Scientist: The target is the C-terminal domain-containing protein of the microcin J25-processing McjB family, from Bacillales, possibly just one domain of it. The binder is a nanobody.

The target sequence is: MSLYRKARTYMSFPVAMKLMFIEAYVYLAWGRVFKQLPFAKVAPSLGDFMKETPYTCSEEELKQLRQISRAVHAMSRVTWWESQCLVKAVAAKKMLERRSIPYTLYLGSGRDDQGQMVAHAWLRSGSYIVTGKEGHEKYAIVGIFGKDMRAEKMNFNRSSGKEFLR

The starting nanobody is: EVQLVESGGGLVKPGGSLRLSCAASGFTVSSSTMAWFRQAPGKEREFVSAILLINIILYVDSVKGRFTISRDNAKNSLYLQMNSLRAEDTAVYYCAAQLPSSTPRSSKYYWGQGTLVTVSS

Where do they meet?

Colleague: Numbering each chain sequentially, without an antibody scheme, the site includes the target's loop residues F49 to E52, strand residues I141 to F145, and helical residues F39, A40 and A43. Every structure and every gain, loss or tie here is computed, not measured. Each trial is compared with the best design so far, called the reference.

Scientist: The first trial is Y109K, in CDR3. The tyrosine lies against target M50 and I144 and hydrogen-bonds to E52. Might this variant be expected to bind more poorly?

Colleague: No; it is predicted to bind better, and becomes the reference. Lysine keeps contact with target M50 and hydrogen-bonds to its backbone. Its flexible chain probably reaches that backbone more easily than a ring can, and its positive charge may suit nearby E52.

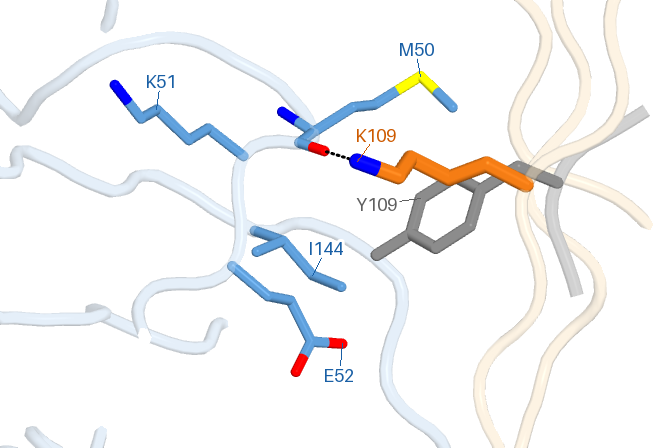
Y109K is shown with the old side chain gray, the new one orange, and target M50, K51, E52 and I144 blue. Here and below, any dashes link polar atoms that lie close in one sampled model; the text counts only contacts that most of the models share.

Scientist: Q98L changes a CDR3 glutamine that only grazes target M50 and I144. Does it bind less or more avidly than the reference?

Colleague: More avidly, by prediction, so the edit is kept. Leucine settles against target V142 and I144, although binder I54 loses contact with V142. A nonpolar side chain likely matches these hydrophobic strand residues better than an amide does.

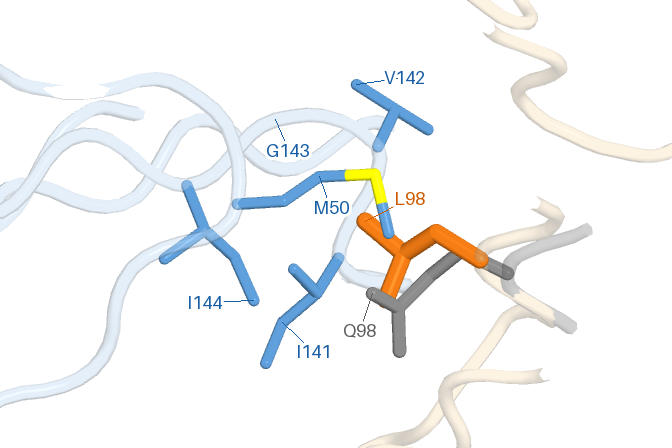
Q98L is shown with target M50 and I141 to I144.

Scientist: In CDR3, the backbone of P104 hydrogen-bonds to target Y55. Would you label P104G a gain, a loss or neutral?

Colleague: Neutral in the predictions, so the reference stays. Glycine bonds to the backbone of target E137 instead, and binder S107 picks up target I141. The loop seems to trade one arrangement for an equivalent one.

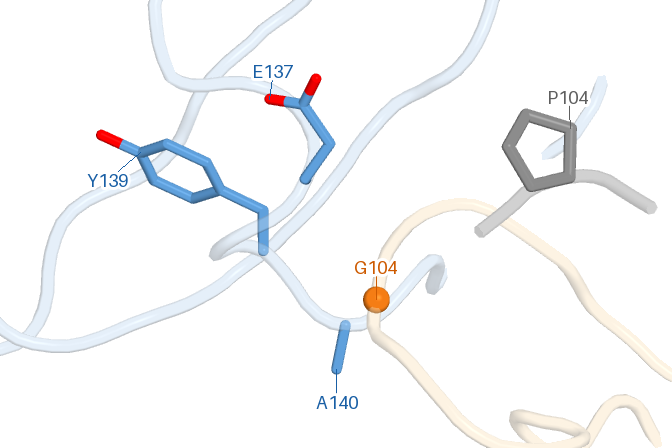
P104G is shown with target E137, Y139 and A140, the old binder overlaid on the new pose.

Scientist: T33, in CDR1, touches target F49 and hydrogen-bonds to the backbone of V142. Is binding worse or better with T33I?

Colleague: Far worse, as modelled, and the edit is dropped. Isoleucine touches target F49 and V142 but has no hydroxyl for the hydrogen bond. Binder L98 also loses target V142, and binder K109 no longer rests against target E52. Leaving a backbone group covered and without its partner is probably costly.

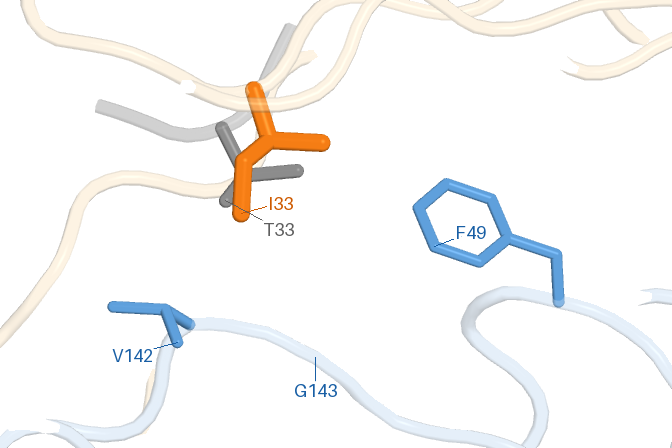
T33I is shown with target F49, V142 and G143.

Scientist: L53, in CDR2, leans on target V142. Is L53V expected to keep, gain or lose binding?

Colleague: It is expected to keep it, leaving the reference unchanged. Valine still reaches target V142, and binder S107 gains target I141. Leucine's extra length appears unnecessary here.

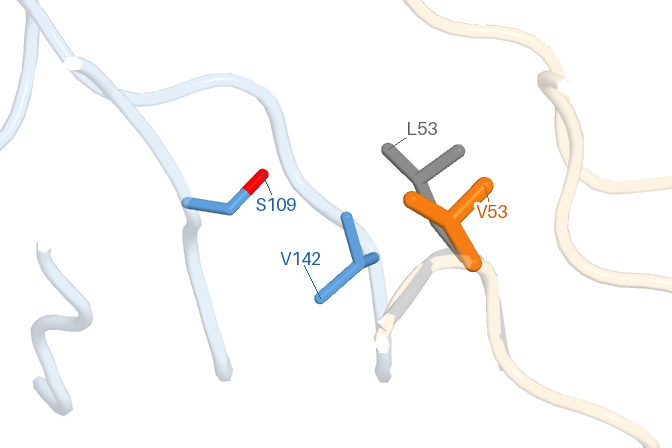
L53V is shown with target S109 and V142.

Scientist: Also in CDR2, L58 sits against target A40, A43 and F145. Would L58K make the binder better?

Colleague: Probably not; predicted binding is far worse, so leucine stays. The variant cannot be placed reliably, which leaves its contacts unknown. A plausible explanation is that this nonpolar patch offers nothing to repay stripping water from a charged amine.

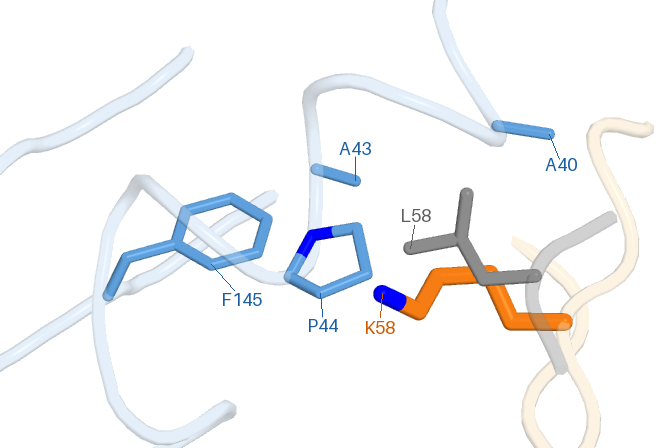
L58K is shown with target A40, A43, P44 and F145.

Scientist: T103G/P104G changes two CDR3 neighbours. T103 brushes target I141, while P104 has its backbone bond to target Y55. Might this variant bind more poorly?

Colleague: No; computed binding is similar, and the reference holds. G103 makes backbone hydrogen bonds with target E137 and Y139, while G104 skims target Y55, W122, H136 and I141. The new bonds may merely offset the lost one and the cost of ordering a more flexible loop.

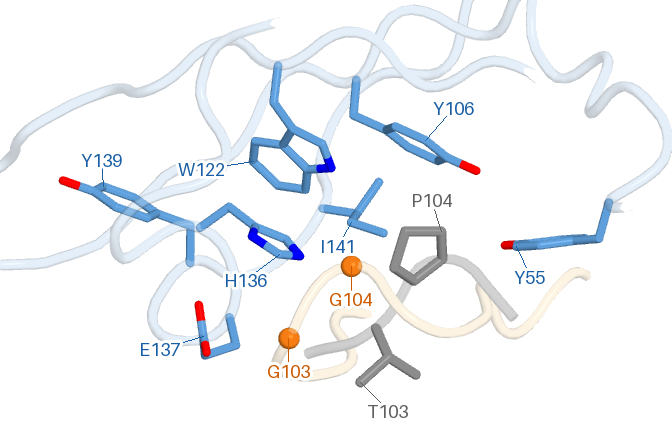
T103G/P104G is shown with target Y55, Y106, W122, H136, E137, Y139 and I141.

Scientist: T103G/R105G replaces the same threonine, beside target I141, and a CDR3 arginine that rests on target Y55. Does it bind less or more avidly?

Colleague: Equally avidly, by prediction, so neither edit is kept. G103 has no consistent partner, and G105 lightly meets target W122, H136, E137, Y139 and I141. Binder S107 again gains target I141. The two side chains seem dispensable, at least when removed together.

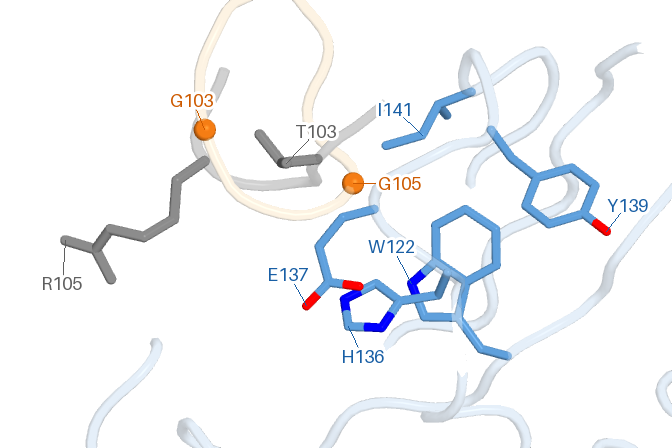
T103G/R105G is shown with target W122, H136, E137, Y139 and I141, the old binder overlaid on the new pose.

Scientist: A96, at the base of CDR3, touches target M50. Is A96Y a gain, a loss or neutral?

Colleague: A predicted loss, so alanine stays. Tyrosine still touches target M50, but binder L98 shifts onto that methionine and off target V142 and I144. Binder T33 loses target F49 too. The large ring probably crowds its neighbours out of useful positions.

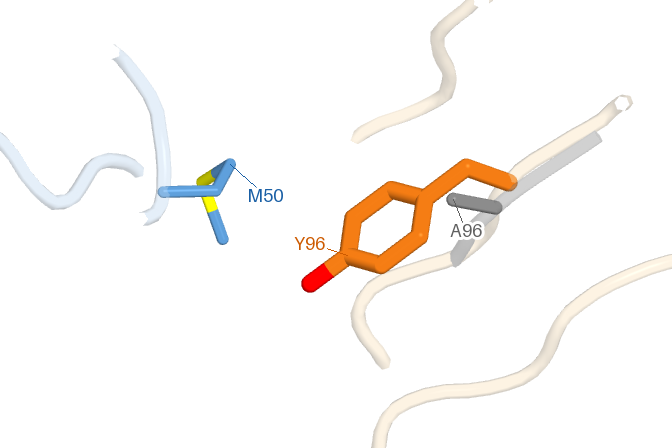
A96Y is shown with target M50.

Scientist: S101, in CDR3, shares a backbone-to-backbone hydrogen bond with target I141. Is binding worse or better with S101I?

Colleague: Neither; modelled binding is about unchanged, and so the reference stands. Isoleucine makes only glancing contact with target I141, and the bond is gone. That suggests this particular bond contributes little overall.

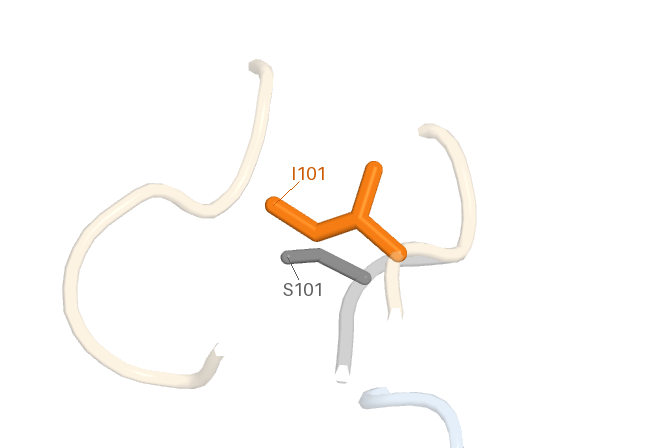
S101I is shown, with no target residue near enough to draw.

Scientist: A50L/I54H changes two CDR2 positions. A50 touches target F49, and I54 just reaches target S109 and M117. Should the pair keep, gain or lose binding?

Colleague: It is expected to lose binding, and is set aside. L50 still meets target F49, while H54 finds no lasting contact. Binder L52 loses F49, and binder L98 exchanges target V142 for F49 and G143. Crowding around F49 could be responsible, but the two edits cannot be separated here.

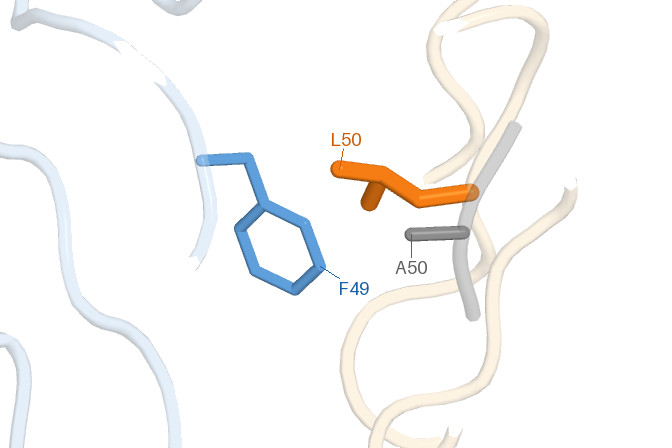
A50L is shown with target F49.

Scientist: In the reference, CDR3's K109 lies against target M50 and E52, hydrogen-bonding to the M50 backbone and forming a salt bridge with E52. Would the reversal, K109Y, make the binder better?

Colleague: Probably not; it is predicted to be worse, so lysine remains. Tyrosine contacts target M50 and I144 but makes neither polar interaction. This agrees with the first trial, now with L98 present, and suggests those interactions outweigh aromatic bulk.

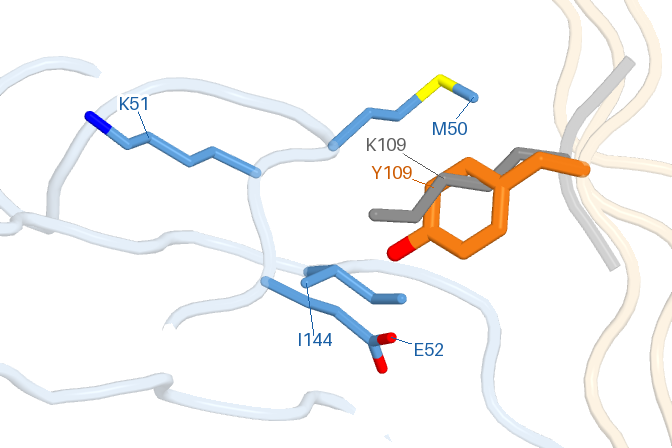
K109Y is shown with target M50, K51, E52 and I144.

Scientist: T33P replaces the CDR1 threonine that touches target F49 and bonds to the V142 backbone. Might it bind more poorly?

Colleague: Yes, poorer binding is expected, and threonine stays. Proline touches target V142 but loses both the hydrogen bond and the F49 contact. Like isoleucine, it lacks a hydroxyl, which supports the inference that this bond matters.

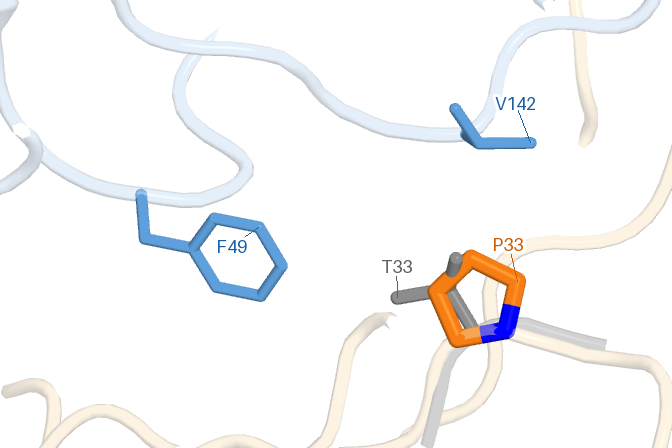
T33P is shown with target F49 and V142.

Scientist: L53T/R105G alters the CDR2 leucine on target V142 and the CDR3 arginine on target Y55. Does it bind less or more avidly than the reference?

Colleague: More avidly, as computed, and both edits enter the reference. T53 keeps contact with target V142, G105 grazes target W122, E137 and I141, and binder S107 gains I141. That last contact also appears in neutral trials, so the contacts do not explain the gain. Neither edit is tried alone, so neither can take the credit.

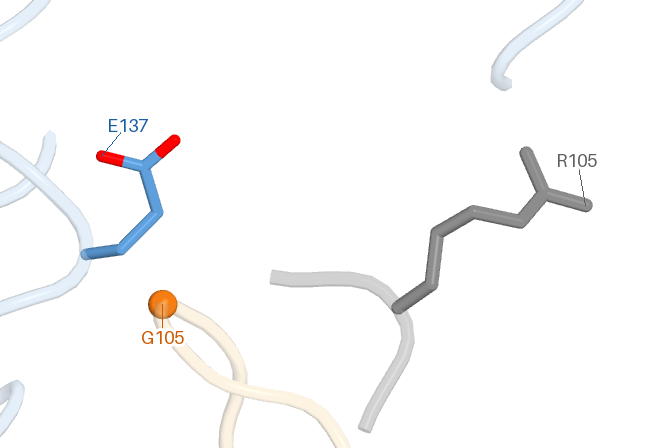
R105G is shown with target E137, the old binder overlaid on the new pose.

Scientist: A50Y replaces the CDR2 alanine beside target F49. Gain, loss or neutral?

Colleague: A large predicted loss, so the reference stays. Tyrosine contacts target F49 and F145, while binder L58 loses both. Binder A35 gains target F49 and binder L98 gains target G143, evidently without compensating. The ring probably displaces L58, and together with the A50L/I54H result this suggests there is little room at binder position 50.

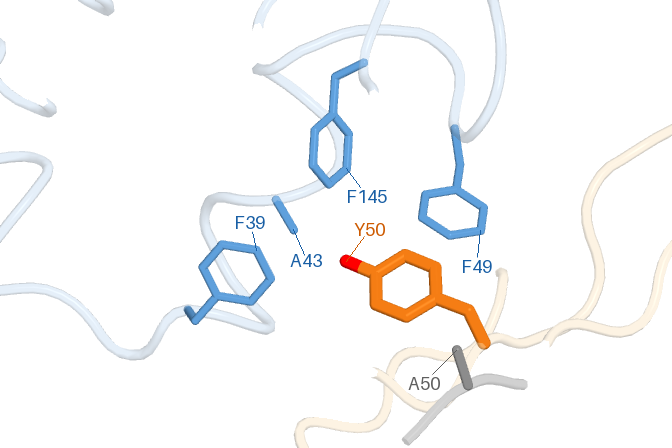
A50Y is shown with target F39, A43, F49 and F145.

Scientist: Which design is best overall?

Colleague: The one carrying L53T/Q98L/R105G/Y109K. It is predicted to bind far better than the start, and its interface is modelled with confidence.

Its sequence is: EVQLVESGGGLVKPGGSLRLSCAASGFTVSSSTMAWFRQAPGKEREFVSAILTINIILYVDSVKGRFTISRDNAKNSLYLQMNSLRAEDTAVYYCAALLPSSTPGSSKKYWGQGTLVTVSS

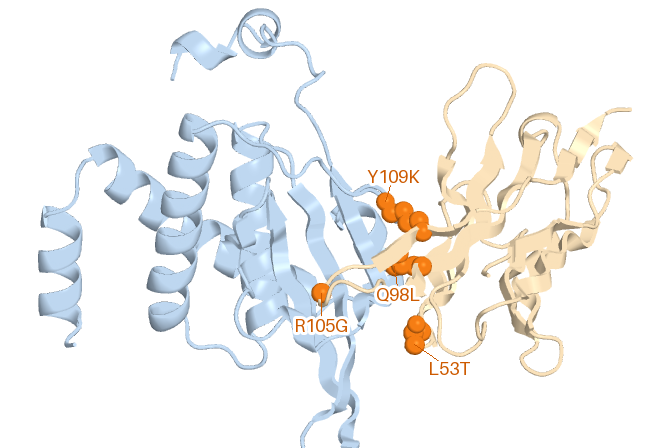
The final complex is shown with the target pale blue, the binder pale orange, and the side chains changed by L53T/Q98L/R105G/Y109K as orange spheres.

Scientist: What does this target want from a binder, then?

Colleague: The predictions favor a closely fitted hydrophobic surface with a few well-placed polar groups. Binder F37, F47, A50 and L52 surround target F49, while binder F37 and A96 meet target M50. Binder position 58 does best with nonpolar leucine against target A40, A43, F49 and F145, and position 98 with leucine against target V142 and I144.

Among polar groups, they favor threonine at binder position 33, bonding to the target's V142 backbone, and lysine at 109, reaching the target's M50 backbone and E52. Binder position 53 accepts smaller side chains that still touch target V142, and the positions tried from binder 101 to 105 are tolerant.

They argue against removing the hydroxyl at binder position 33, putting a positive charge at 58, or adding bulk at 50 or 96. At those last two, alanine seems to serve best because it touches the target while leaving room for its neighbours to do the same.